The target is a SLOG family protein from Streptomyces.

Target sequence: MKILVTGSRDWEDAATVERAIFHALYETKTAHRESVLIHGACPTGADAQAARYATAMGMHVLAVPAQWDRWGKSAGYIRNGEMIDLDPDVCLAFIRSRSRGASMTADLAEKAGIETRRVLA

Starting minibinder sequence: QSEKEKRKKQIEKLMDEFFDELMSIKTAEEFKKLKDKFRKIAEKVEDEDLMEFYKKLVSVGRKYFGGELLNQ

This is the structural model for those sequences.
């Protein structure tokens, strides 16, 4: 099972991120070791929290960094499309204060036909 | 300073302009016209990085504005 996590850089509630990932795996009866966490390689917020949880729980972790030096201001937009191209089974979006980046990734996932769950703070 | 640096900055400016224009449109018809404009510019400039950027940008834009207009 491939789980895409996106979220605000200032997301604080790690337990909510952890529970959402666990719940997605529980619903599908998927072992953590048989699953992949996909995230945008942000060093803070939901990405960092999800990556730490996935590592601790033995999930495979796939970080997809934006290439800011190569693509400039569009690097995040391109990186989000690359994550969608990995064909995640579910997108978990943790959005604080109407974050534009996290909302944009969730919108792309939804338009691509990926089951998308938004958690708002 | 170098001609290589000037060309790199020119390409980066084009990439940023493509992105800004893409973010300013709201309809699939606008996207199709913008895609054609970007393609012609990228083909004329003949820069490998700009052409790769164009393809990546269009791929994401296609996801956002709907694939049905691109199914010609």
């Amino acid at each position: 099972m491939k789980i895409l996590v996106t979220g605000s850089r200032d997301w604080e509630d790690a337990a909510t991120v952890e529970r959402a990932i666990f719940h997605a795996l529980y619903e599908t009866k998927t072992a953590h070791r048989e699953s992949v966490l996909i995230h945008g390689a942000c060093p803070t917020g939901a990405d960092a929290q999800a990556a730490r949880y996935a590592t601790a729980m033995g999930m495979h972790v796939l970080a997809v960094p934006a290439q800011w030096d190569r693509w400039g201001k569009s690097a995040g937009y391109i990186r989000n499309g690359e994550m969608i191209d990995l064909d995640p089974d579910v997108c978990l979006a943790f959005i604080r204060s109407r974050s534009r980046g996290a909302s944009m990734t969730a919108d792309l996932a939804e338009k691509a036909g990926i089951e998308t769950r938004r958690v708002l703070a | 300073q170098s001609e290589k640096e000037k060309r790199k900055k020119q390409i980066e400016k084009l990439m940023d302009e493509f992105f800004d224009e893409l973010m300013s449109i709201k309809t699939a018809e606008e996207f199709k016209k913008l895609k054609d404009k970007f393609r012609k510019i990228a083909e004329k400039v003949e820069d490998e990085d700009l052409m790769e950027f164009y393809k990546k940008l269009v791929s994401v834009g296609r996801k956002y504005f709907g694939g049905e207009l691109l199914n010609q």

The structures and binding effects described here may be plausible, but all are computed and none is measured.

The first candidate carries the binder mutations M15->I/D16->N/D49->E/K63->I. In the starting design, which serves as the parent, M15 rests on target W71, D16 on target K73 and K63 on target I84, while D49 and K63 form salt bridges with target R70 and D85, respectively. The candidate ranks lower. I15, N16 and E49 keep the old partners, but I63 shifts to target L108, K111 and A112. Losing the bridge to target D85 may outweigh this new packing, although no mutation is tested alone.

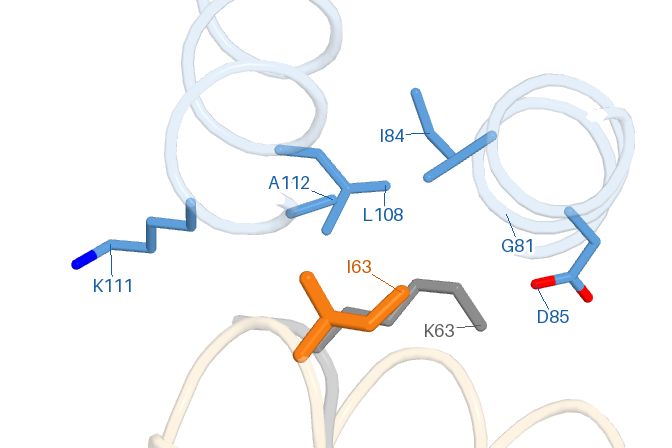
K63->I beside target I84, D85, L108 and K111, with the old side chain gray, the new one orange and target residues blue. These views use one predicted model apiece and draw its polar contacts as dashes; the text goes by what most predictions agree on, which may be fewer bonds.

D16->L/E52->G alters the contact with target K73 and replaces a glutamate that pairs with target R70 and lies against W71. The result is a much poorer predicted binder, with no reliable placement on the target. Glycine offers neither charge nor side-chain packing and tends to loosen helices, any of which could contribute.

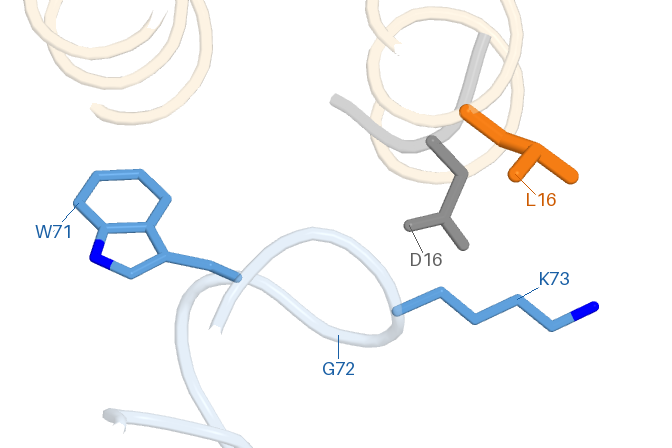
D16->L near target W71, G72 and K73.

In D49->I/K63->A, nonpolar residues replace the binder's partners for target R70 and D85. This candidate ranks far below the parent. I49 only grazes target W71, and A63 hardly reaches target K111, so the salt bridges appear to be lost with little packing in return.

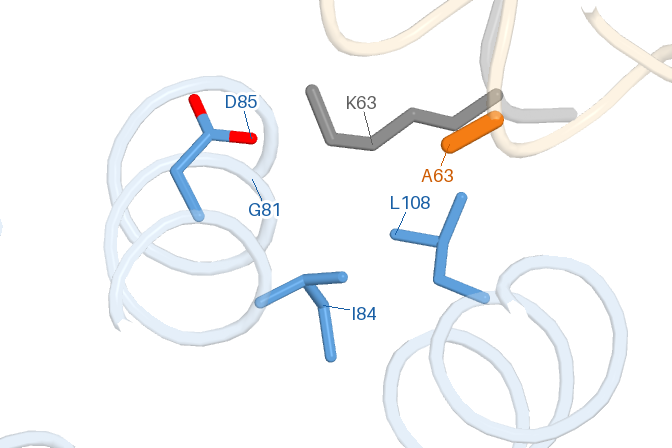
K63->A with target G81, I84, D85 and L108.

M15->Y/D20->K/E52->S/Y64->F involves both contacting helices of the binder. M15 and E52 touch target W71, D20 and E52 pair with target K73 and R70, and Y64 leans on target L108 and K111. Together the mutations are expected to hurt badly, and the bound arrangement is uncertain. One possible cause is that K20 brings a positive charge toward target K73 while S52 withdraws a negative one from target R70.

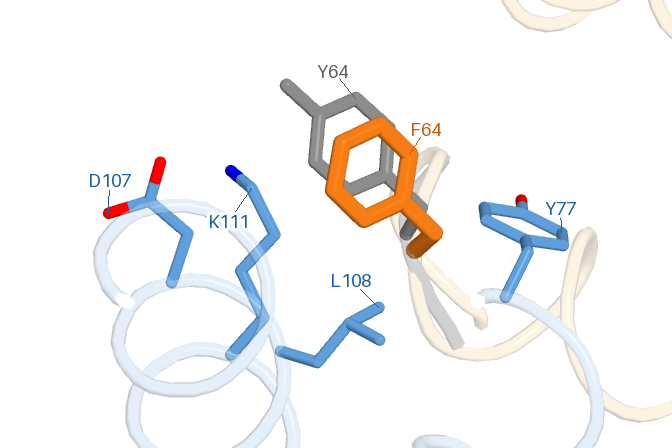
Y64->F superimposed on the parent's pose, near target Y77, D107, L108 and K111.

F53->Y/V60->Q adds polar groups to the binder's third helix, where F53 sits against target W71, S74 and I78, and V60 against target Y77, G81 and L108. The pair is predicted to destabilize the complex. Y53 keeps its packing and hydrogen-bonds to target S74, while Q60 bonds to the backbone of target Y77 but leaves L108. The new bonds may not repay the cost of stripping water from these groups.

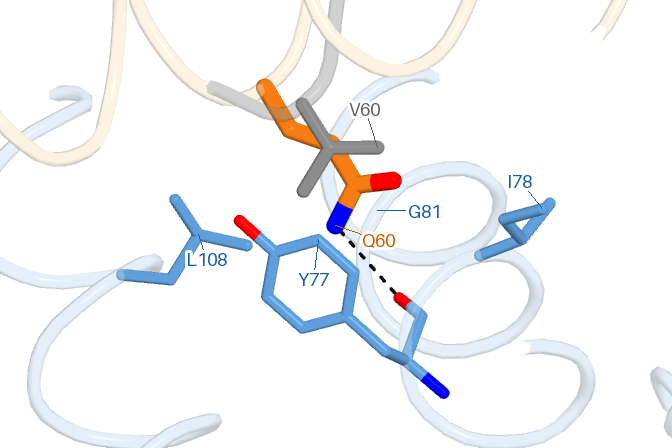
V60->Q among target Y77, I78, G81 and L108.

D20->Y/D49->G replaces the aspartates that pair with target K73 and R70. The candidate ranks much lower, and its position on the target is unresolved. The loss suggests that this basic patch favors acidic partners, though glycine may also weaken the third helix.

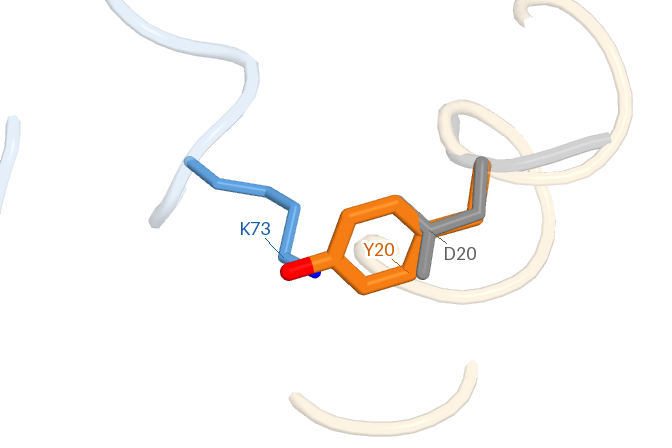
D20->Y overlaid on the parent's pose, beside target K73.

F19->W/E52->M enlarges the ring lying against target K73, S74 and Y77 and removes a charge facing target R70. Predicted binding is far poorer, with no dependable model of the contacts. Tryptophan may be too bulky here, and methionine cannot keep the salt bridge.

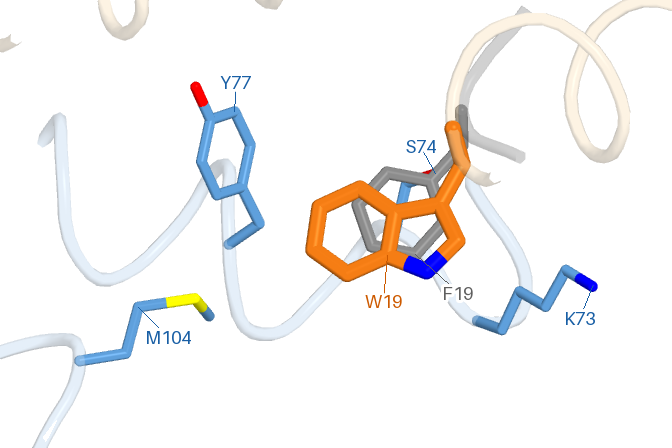
F19->W with target K73, S74, Y77 and M104.

The next candidate is M15->R/K56->W/G61->F/K63->I. In the parent, M15 and K56 touch target W71, K56 also meets target I78 and pairs with E82, G61 just brushes target Y77, and K63 pairs with target D85. The set is predicted to destabilize the complex severely. No trustworthy pose emerges, so lost salt bridges and crowding by the new rings are only possible explanations.

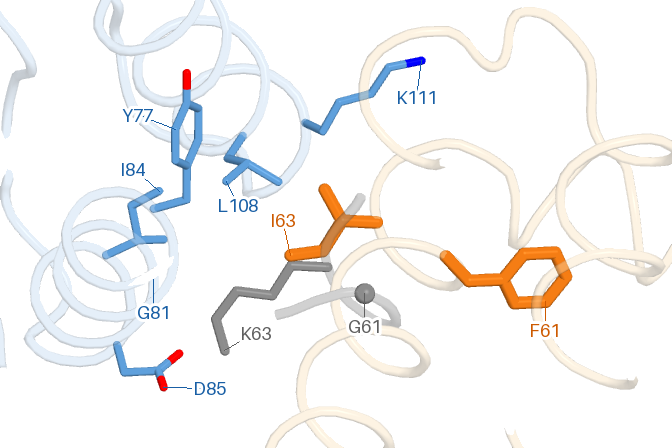
K63->I and G61->F near target Y77, I84, D85 and L108.

M15->Y/K63->R puts a ring in place of the methionine on target W71 and changes the basic residue facing target D85. It ranks far lower and cannot be placed with confidence. Because arginine preserves the charge, a poor fit of Y15 is a reasonable suspicion, but the effects are not separated.

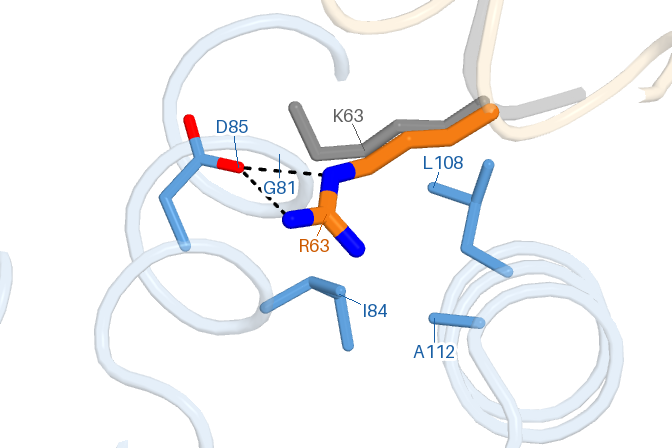
K63->R beside target G81, I84, D85, L108 and A112.

E12->V/L22->I/E52->Q/Y64->V changes a marginal contact with target D69, along with L22 on target Y77, E52 on target R70 and W71, and Y64 on target L108 and K111. This is a poorer predicted binder. V12 merely skims target G72, I22 has no consistent partner, Q52 reduces the bridge with target R70 to a hydrogen bond, and V64 retains only target L108. Several modest losses probably add up.

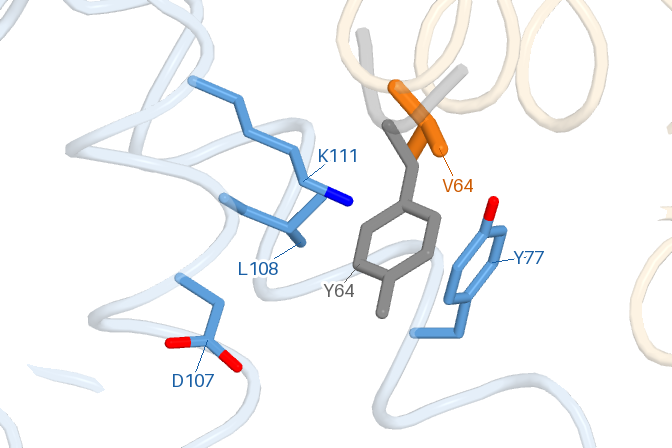
Y64->V with target Y77, D107, L108 and K111.

D49->E/S59->R, again made on the starting design, lengthens the acid paired with target R70 and replaces a serine that scarcely reaches target D85. The candidate ranks higher and becomes the parent. E49 keeps its salt bridge, R59 forms a new one with target D85, and binder K63 gains packing against target G81. The added charge pair is a likely reason, though glutamate's greater preference for helices could also contribute.

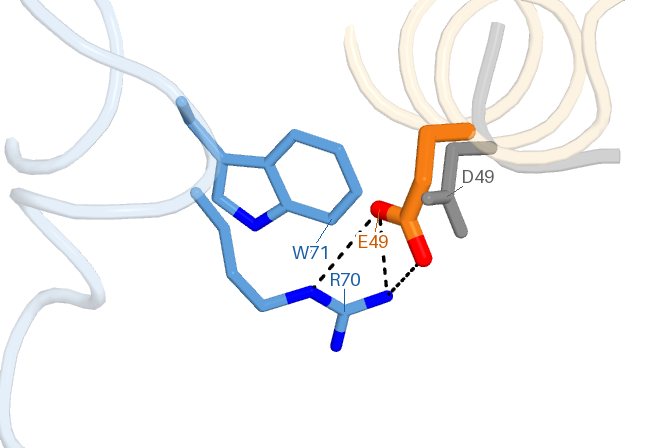
D49->E next to target R70 and W71.

L57->V/G61->I redistributes bulk around target Y77, which L57 contacts and G61 only approaches. The change is expected to hurt considerably. I61 now meets target Y77 and V57 moves to target I78, while binder M23 and K63 lose the contacts they make in the parent with target M104 and G81. These wider losses suggest that the helices sit differently, perhaps because isoleucine needs too much room.

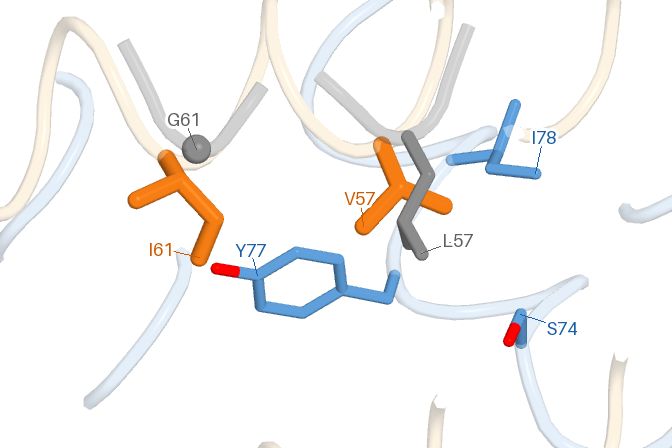
L57->V/G61->I around target S74, Y77 and I78.

M15->D/F19->L/M23->I/E49->D restores the shorter acid opposite target R70 and alters the first-helix residues that cover target W71, K73, S74, Y77 and M104. The candidate is a far poorer predicted binder and lacks a well-defined pose. Since the starting design accommodates D49, the larger problem is probably disrupted nonpolar packing, including a charge placed beside target W71.

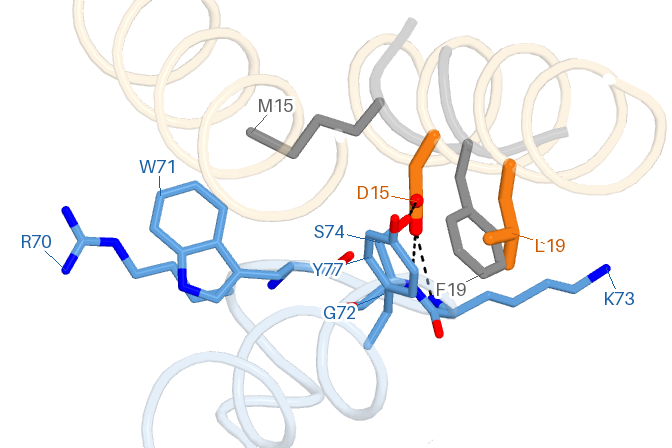
M15->D and F19->L facing target W71, K73, S74 and Y77.

V60->T/G61->A introduces a hydroxyl where valine meets target Y77, G81 and L108, and a methyl group where glycine is in faint contact with target Y77. The pair is predicted to stabilize the complex, and both mutations are carried forward. T60 keeps all of valine's partners, and A61 settles against target Y77. Alanine plausibly fills a small gap, while threonine, unlike the earlier glutamine, preserves valine's shape.

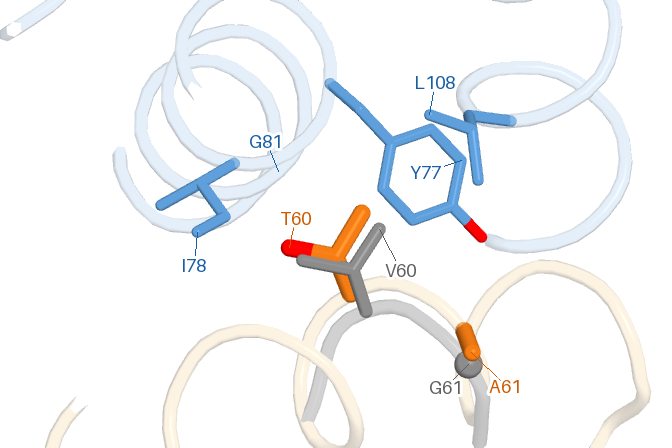
V60->T/G61->A with target Y77, I78, G81 and L108.

K56->E/L57->Q reverses the charge of a lysine that lies across target W71 and I78 and pairs with E82, and makes a contact with target Y77 polar. It ranks far below the parent. E56 keeps the packing but faces the like charge of target E82, and binder E49 and E52 lose their bridges to target R70. Repulsion and lost charge pairs seem to outweigh a new hydrogen bond from Q57 to target S74.

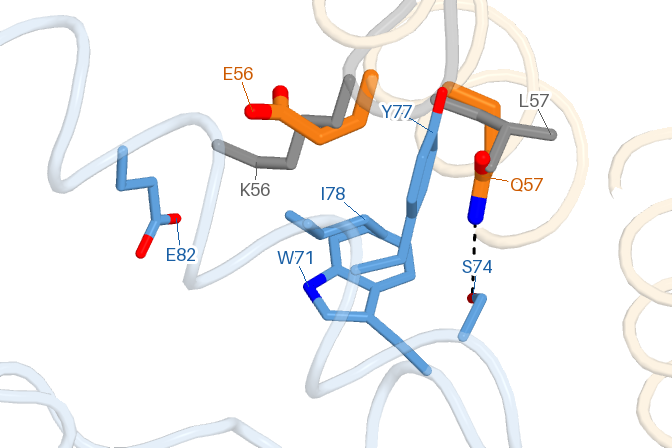
K56->E/L57->Q near target W71, S74, Y77, I78 and E82.

D16->R/R62->E/K63->I/Y64->Q changes the first helix and the far end of the third. In the parent, D16 touches target K73, R62 has no regular partner, K63 meets target G81 and I84 and pairs with D85, and Y64 rests on target D107 and L108. The combination is expected to help and is kept. R16 stays on target K73, and E62 remains outside the interface. I63 lies against target I84 and L108, Q64 also touches L108, and both Q64 and the backbone of binder A61 hydrogen-bond to target Y77. K63->I appeared earlier in lower-ranking candidates and may be tolerable now because binder R59 provides a partner for target D85, but no single mutation can be credited.

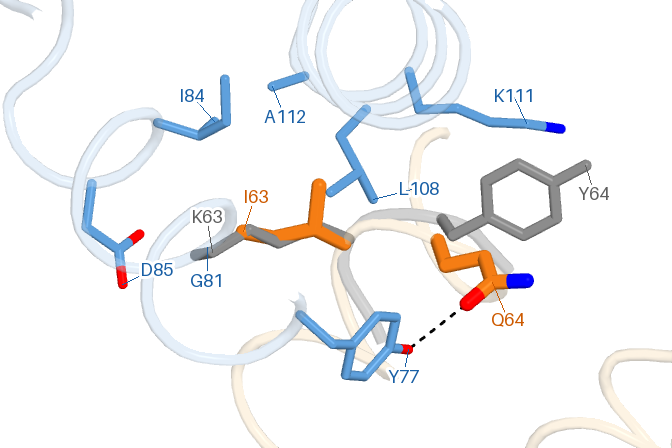
K63->I and Y64->Q among target Y77, I84, D85 and L108.

This candidate is the best overall and a far better predicted binder than the starting design, from which it differs by D16->R/D49->E/S59->R/V60->T/G61->A/R62->E/K63->I/Y64->Q.

Final sequence: QSEKEKRKKQIEKLMREFFDELMSIKTAEEFKKLKDKFRKIAEKVEDEELMEFYKKLVRTAEIQFGGELLNQ

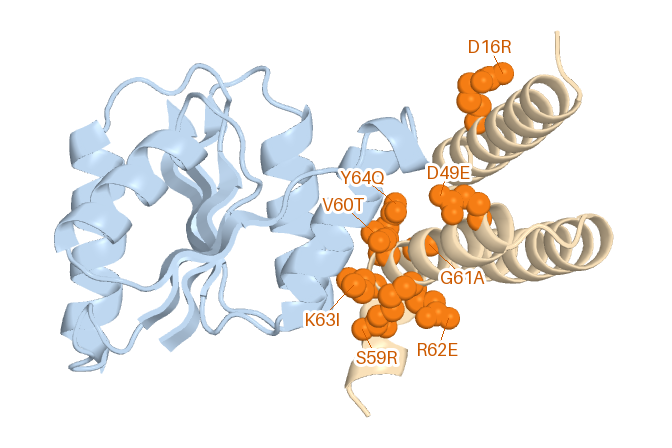
The final complex, with the target pale blue, the binder pale orange and side chains that differ from the start as orange spheres.

The predictions favor a binder that covers target W71, Y77 and I78 with nonpolar side chains, here M15, F19, L22, M23, F53 and L57. Complementary charges surround this core: binder D20 for target K73, acids at binder 49 and 52 for target R70, binder K56 for target E82, and binder R59 for target D85. Close to target Y77 and G81, compact residues such as T60 and A61 are preferred. With target D85 already paired, the best design places nonpolar I63 against target I84 and L108 and offers target Y77 a hydrogen bond from Q64.

The predictions disfavor leaving those target charges unpaired, placing like charges at binder 20 or 56, adding bulky residues at 61, and trading core packing for polar contacts. Because every candidate combines mutations, these preferences are better supported as a pattern than at any single position.